# Editing a minibinder against a DUF721 protein

The target is the DUF721 domain-containing protein from Fervidobacterium.

Target sequence: MLTLKKAFEDLAKSNEFFRKLLIMSLLEDGTTQILGSAVSKHCAFKNFDSGIVTVVCDDIMWVNELRKMKRQVKKRIEQHLGLAISDLKIEIERRG

Starting binder: PSAEQIRERMEELGALIRRFAEEYAGPDKPNPEEARRLVAEAERILREIASGRYSLDEQQRMLIKIIPLMLRFMASQ

Structure prediction before any mutation:
């Protein structure tokens, strides 16, 4: 008997729409664990595409803080997802 | 994305939502009111996506808001 989570994961194995949805959902759910409580108030996961995770922050100070920890954050992401990613991009939030 | 691809995607999502409702939203379940609220919100999002007004990226972003809530609910059971 398949759990609902298992059924979703199986669908994601063969369908890119559901794969991206699953990965972004895991990142959203794990934001505080991955980024830490202070940073997660100012930065959020924006996108996952072609192996690249994008984080956007509301202030350049937080962008710089994450860049100092880029390798550590990338490793935490990979541990949380259970898969390797190609890169972590850290961007500032744009208005409109 | 083609109309066929959108329809298939909505059918798969709909099936997942119905399975969630069957597992958690029955009157004999521990927290049926909260489960029904999540189902209603998920169904509202699906109806909005079915309107055809949204790009693939927009559809995914709309669902990213509800999926973690459903997963956390499931984990708390």
């Amino acid at each position: 008997m398949l759990t609902l989570k298992k059924a979703f994961e199986d669908l994601a194995k063969s369908n890119e729409f559901f794969r991206k949805l699953l990965i972004m959902s895991l990142l959203e759910d794990g934001t505080t664990q991955i980024l830490g409580s202070a940073v997660s108030k100012h930065c959020a996961f924006k996108n996952f595409d072609s192996g690249i995770v994008t984080v956007v922050c509301d202030d350049i100070m937080w962008v710089n803080e994450l860049r100092k920890m880029k390798r550590q954050v990338k490793k935490r992401i990979e541990q949380h997802l259970g898969l390797a990613i190609s890169d972590l991009k850290i961007e500032i939030e744009r208005r409109g | 994305p083609s109309a066929e691809q959108i329809r298939e995607r909505m059918e798969e999502l709909g099936a997942l939502i119905r399975r969630f409702a069957e597992e958690y939203a029955g009157p004999d379940k521990p927290n049926p009111e909260e489960a029904r609220r999540l189902v209603a919100e998920a169904e509202r999002i699906l109806r909005e996506i079915a309107s055809g007004r949204y790009s693939l990226d927009e559809q995914q972003r709309m669902l990213i808001k509800i999926i973690p809530l459903m997963l956390r609910f499931m984990a708390s059971q």

All structures and binding outcomes here are computed predictions, and none has been measured.

1. The starting binder is the first template. Its Leu13 rests on target Phe18, and its Glu23 just grazes target Leu4. What does L13I/E23M do? Prediction: the modelled interaction gets weaker. No reliable pose emerges, so contacts cannot tell us which edit is responsible.

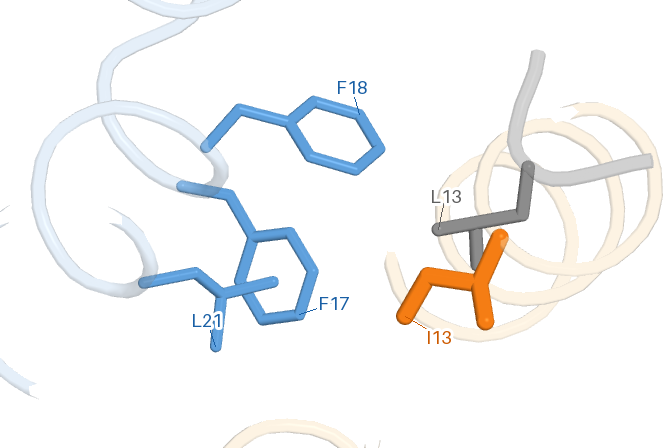
L13I is shown near target Phe17, Phe18 and Leu21, with the old side chain gray, the new one orange and target residues blue. Only one of the repeated predictions is pictured each time, with dashes for its possible hydrogen bonds; the text follows the consensus of the predictions, so the two can differ.

2. Binder Gln60 hydrogen-bonds to the backbone of target Phe17 and lies against Phe17 and Lys20, while binder Leu63 touches target Phe17 and Leu21. How does Q60Y/L63F fare? Prediction: it is inferior by the score. Its placement is uncertain, but two added rings may crowd this patch.

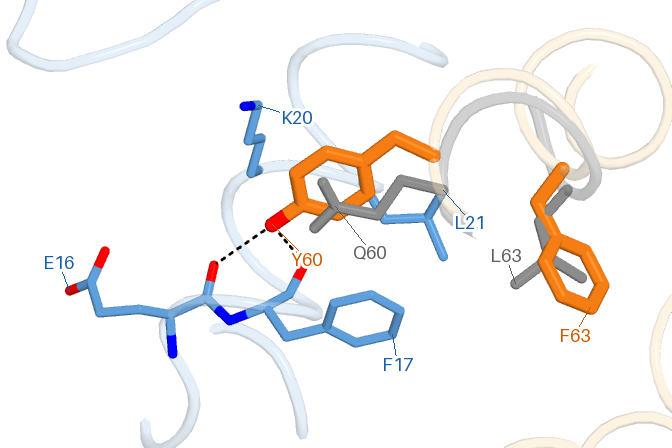
Q60Y/L63F is shown with target Phe17, Lys20 and Leu21.

3. What about R9Y/M74N, where binder Arg9 leans on target Phe17 and Phe18, and binder Met74 on target Leu4 and Lys5? Prediction: the modelled interaction weakens. The new contacts are unresolved, though short, polar asparagine plausibly covers Leu4 less well than methionine.

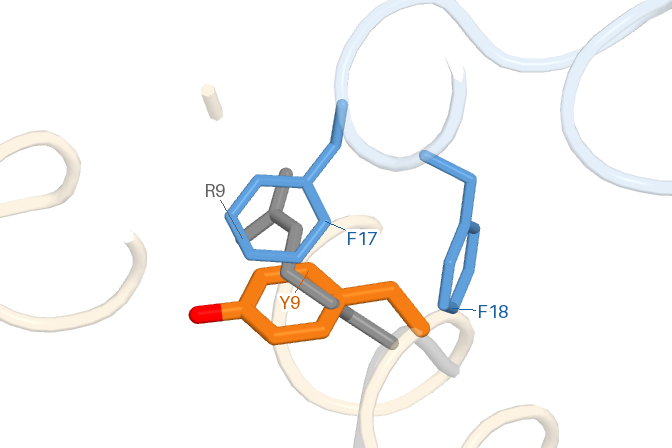
R9Y appears beside target Phe17 and Phe18.

4. Binder Leu71 brushes target Lys5, and binder Arg72 forms a salt bridge with target Asp29. What follows from L71W/R72E? Prediction: a weaker modelled interaction. There is no dependable pose. Glutamate may repel Asp29, but the bulk of tryptophan could also matter.

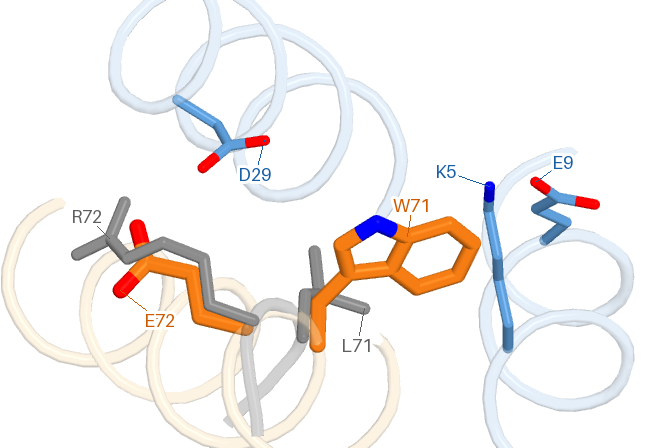
L71W/R72E is laid onto the template's pose near target Lys5, Glu9 and Asp29.

5. Suppose binder Arg9, on target Phe17 and Phe18, and binder Leu71, at the edge of target Lys5, both get smaller. Where does R9K/L71A rank? Prediction: by the score it is inferior, and the starting binder remains the template. Lost packing surface is a possible cause, with no settled pose to confirm it.

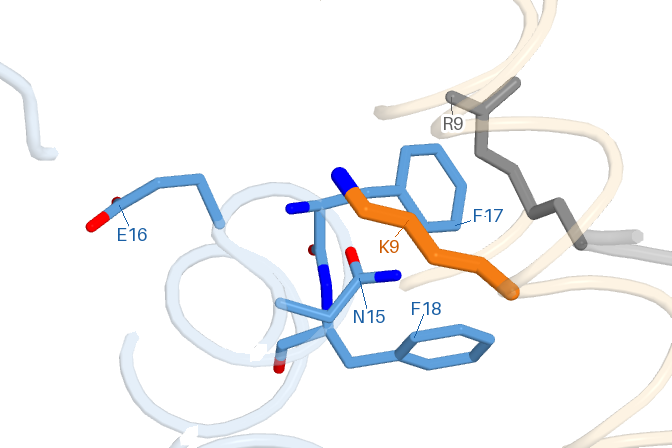
R9K is overlaid on the template's pose beside target Phe17 and Phe18.

6. Binder Arg19 hydrogen-bonds to the backbone of target Leu2 and touches Leu2 and Leu4, while binder Ile64 meets target Met24 and Glu28. What happens with R19I/I64V? Prediction: the modelled interaction gets stronger, and this variant becomes the template. Ile19 gives up the hydrogen bond but lies along target Leu2, Thr3 and Leu4, and Val64 keeps the same partners. Elsewhere, binder Leu16 reaches target Leu11, binder Gln60 bonds to the backbone of target Leu21, and binder Arg9 leaves target Phe18. A nonpolar residue at position 19 probably suits the neighboring leucines, though this step does not separate the edits.

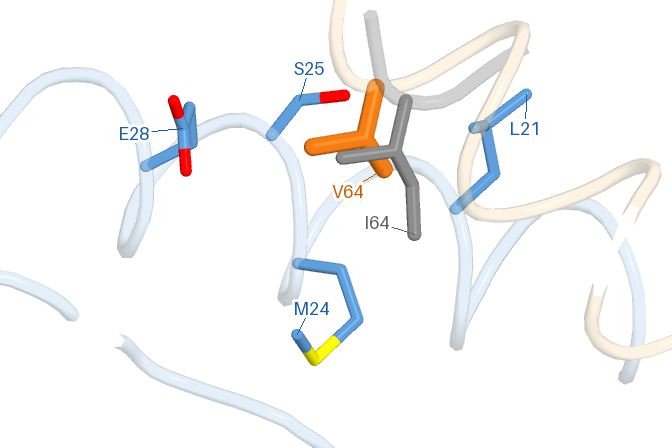
I64V is shown among target Leu21, Met24, Ser25 and Glu28.

7. Binder Phe20 sits on target Leu4. Binder Gln60 now touches target Phe17, Lys20 and Leu21, bonding to the backbones of Phe17 and Leu21. How does F20L/Q60K compare? Prediction: it is far inferior by the score. The binder cannot be placed with confidence. Lysine may be repelled by target Lys20, and leucine may cover less of Leu4.

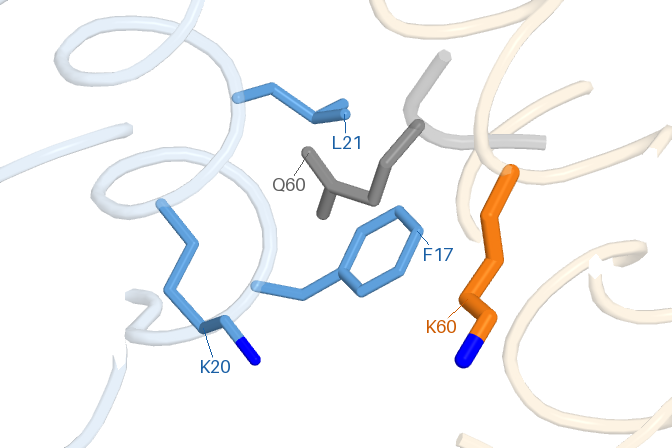
Q60K appears with target Phe17, Lys20 and Leu21.

8. What of I19F/I67Y, given that binder Ile19 lines target Leu2, Thr3 and Leu4, and binder Ile67 contacts target Phe8 and Ser25? Prediction: the modelled interaction gets much weaker. Perhaps rings fit poorly in the spaces these isoleucines fill, but the pose is too uncertain to tell.

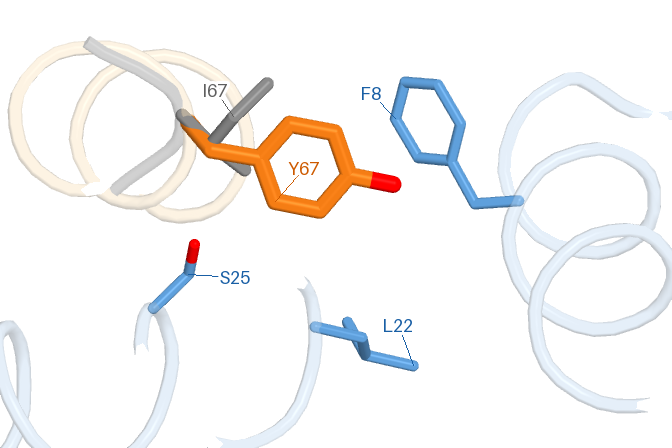
I67Y is shown near target Phe8, Leu22 and Ser25.

9. Binder Gln60 holds the target backbone at Phe17 and Leu21, and binder Pro68 lies against target Ser25, Glu28 and Asp29. What does Q60E/P68V bring? Prediction: it is far superior by the score, and both edits pass into the template. The pose shifts, leaving Glu60 on target Phe17 and Val68 without a steady partner. Binder Glu23 gains a hydrogen bond to the backbone of target Leu4, and binder Arg9 and Leu16 pick up target Phe18. Binder Leu13, Leu56 and Asp57 lose their respective contacts with target Phe18, Phe17 and Lys20. The edited residues' contacts do not explain the gain. Removing proline may regularize the binder's third helix, and a negative charge may suit the area near Lys20, but neither edit is tested alone.

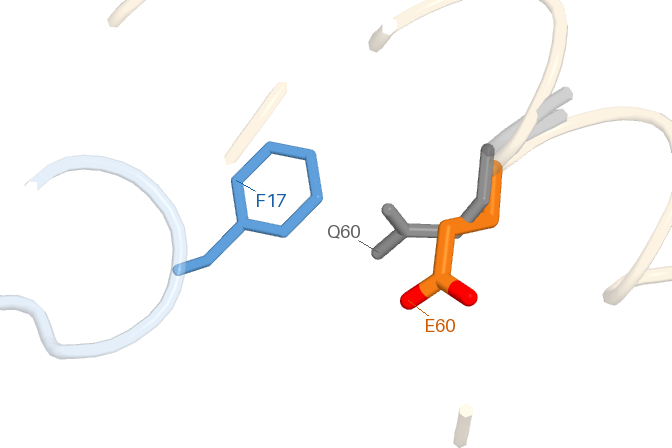
Q60E is shown beside target Phe17, with the old binder laid onto the new pose.

10. Binder Ile19 now touches target Leu2 and Leu4, while binder Glu23 meets target Thr3 and bonds to the Leu4 backbone. What is the effect of I19H/E23Y? Prediction: a much weaker modelled interaction. No trustworthy pose results; losing both aliphatic packing and the backbone bond is a plausible cause.

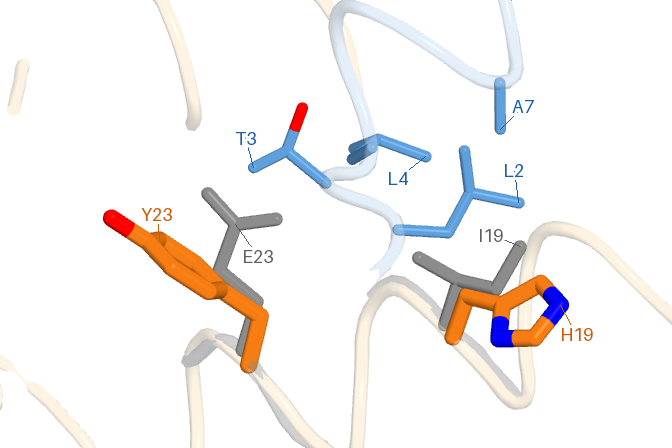
I19H/E23Y is laid onto the template's pose near target Leu2, Thr3 and Leu4.

11. Binder Glu12 rests on target Leu11 and Phe18, and binder Glu23 engages target Thr3 and Leu4. Does E12Y/E23I help or hurt? Prediction: the variant is far inferior by the score. Its contacts are unknown, but an isoleucine side chain cannot hydrogen-bond to Leu4, which may contribute.

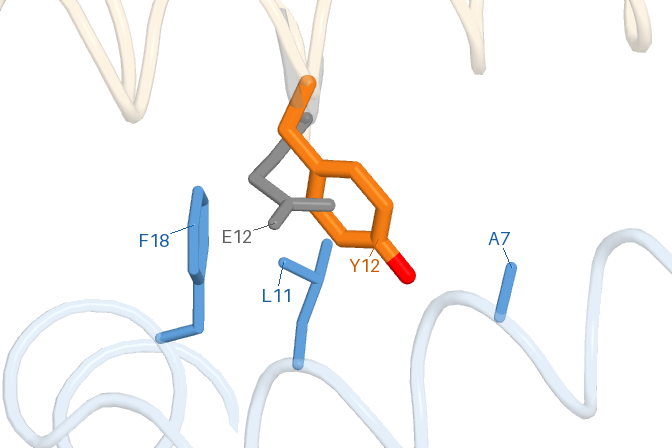
E12Y appears with target Ala7, Leu11 and Phe18.

12. In this template binder Leu71 nestles among target Phe8, Leu21, Leu22 and Ser25, with binder Glu12 on target Leu11 and Phe18. How does E12R/L71P turn out? Prediction: the modelled interaction weakens greatly. Arg12 keeps the same partners, but Pro71 retains only Phe8. Binder Met70 gains target Phe8, while binder Arg72 loses a salt bridge to target Glu28 and binder Met74 leaves target Lys5. Proline is the likelier cause, as it is smaller and tends to disturb helices, though the edits come together.

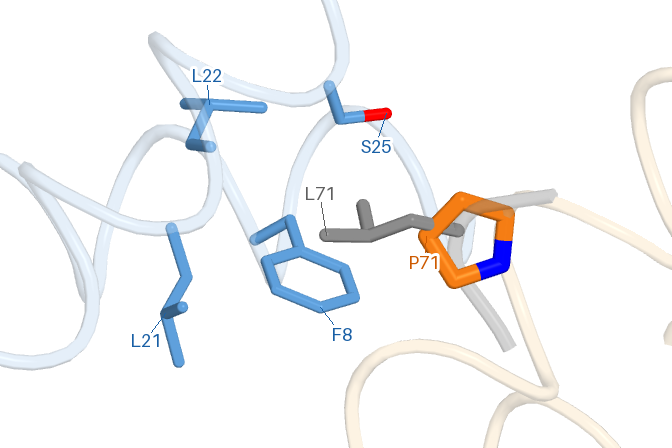
L71P is shown among target Phe8, Leu21, Leu22 and Ser25.

13. What if E23V/E60D shortens both binder Glu23, at target Thr3 and Leu4, and binder Glu60, on target Phe17? Prediction: by the score, this is far inferior to the template. The pose is undetermined. Valine's side chain offers no hydrogen bond, and aspartate may keep the charge but lack the reach.

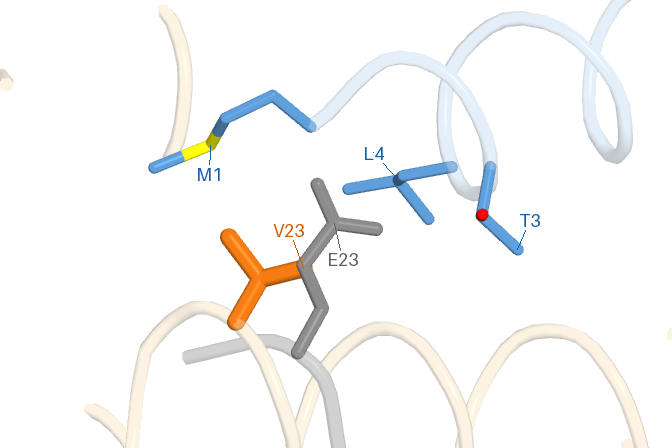
E23V appears beside target Met1, Thr3 and Leu4.

14. Binder Leu63 now only skims target Phe17, and binder Glu23 still bonds to the backbone of target Leu4. What should we expect of E23N/L63S? Prediction: the modelled interaction gets far weaker. With no reliable pose, one guess is that asparagine, shorter and uncharged, cannot reproduce glutamate's bond. Serine may also cost some helix stability.

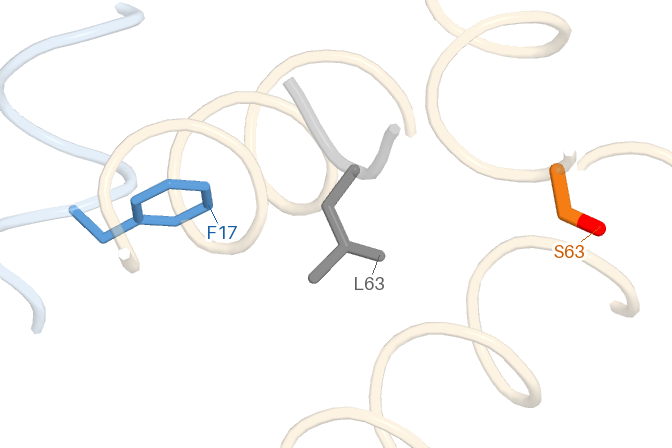
L63S is overlaid on the template's pose near target Phe17.

15. Binder Arg9 lies across target Phe17 and Phe18, whereas binder Lys65 has no lasting target contact. Where does R9M/K65R land? Prediction: the modelled interaction gets stronger, and the template takes both edits. Met9 keeps both rings and adds target Leu21, while Arg65 still has no steady partner. Target Phe17 gains binder Pro1, Gln5 and Ile6 but loses binder Val64 and Ile67, and binder Glu12 leaves target Phe18. Flexible, uncharged methionine probably suits this hydrophobic patch, although a contribution from Arg65 cannot be excluded.

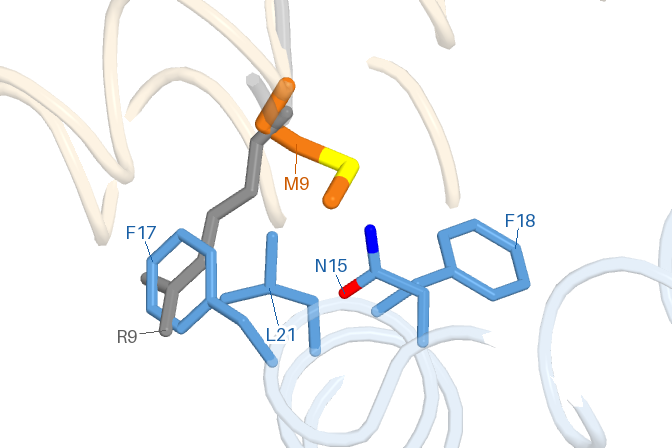
R9M is shown with target Phe17, Phe18 and Leu21, the old binder laid onto the new pose.

16. Binder Gln5 touches target Phe17, and binder Ile19 covers target Leu2 and Leu4. What comes of Q5Y/I19W? Prediction: it is far inferior by the score, so the template stands. Its placement is unclear. Tryptophan may be too bulky, which would fit the other rings tried at position 19, though each comes with a second edit.

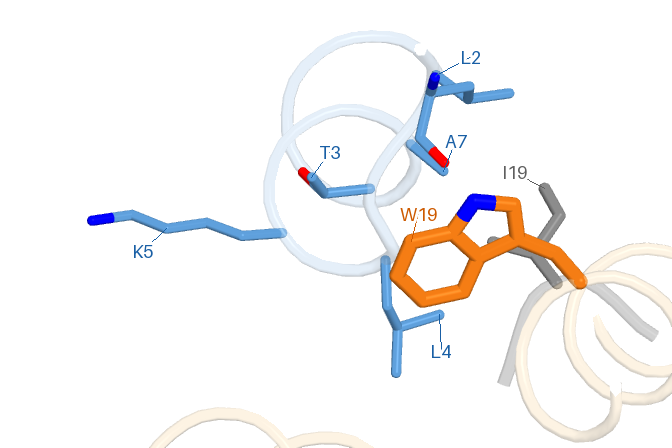
I19W is laid onto the template's pose near target Leu2, Thr3 and Leu4.

The best design comes from step 15 and carries R9M/R19I/Q60E/I64V/K65R/P68V. Its modelled interaction is far stronger than the starting binder's, and its interface is predicted with confidence.

Final binder: PSAEQIREMMEELGALIRIFAEEYAGPDKPNPEEARRLVAEAERILREIASGRYSLDEQERMLVRIIVLMLRFMASQ

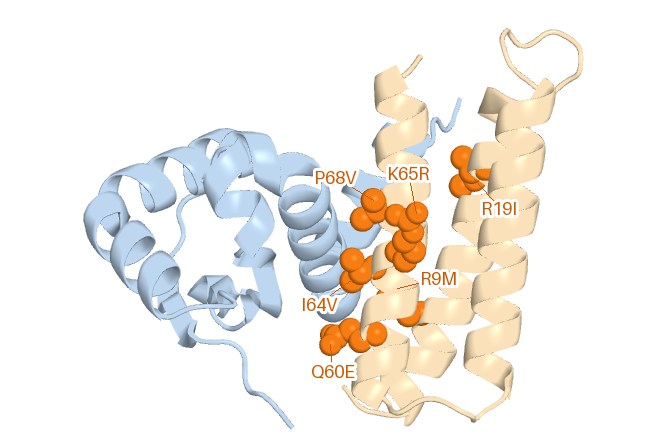
The final complex is shown with the target pale blue, the binder pale orange and the side chains that differ from the start as orange spheres.

So what does this target want from a binder? The predictions favor a largely nonpolar face built from two helices. On the binder's first helix, flexible Met9 covers target Phe17, Phe18 and Leu21, while binder Leu16, Ile19 and Phe20 gather around target Leu4. On its third helix, aliphatic Val64, Ile67 and Leu71 together cover target Phe8, Leu21 and Ser25, and binder Met70 and Met74 meet target Leu4 and Phe8.

Around that face, they favor long, charged side chains with specific partners. In the final model, binder Glu23 bonds to the backbone of target Leu4, and binder Glu60 and Arg72 form salt bridges with target Lys20 and Asp29, respectively.

The predictions disfavor rings at binder position 19, replacing Glu23, placing lysine, tyrosine or aspartate at 60, reversing the charge at 72, and proline at 68 or 71. Because every step pairs two edits, each of these preferences remains an inference.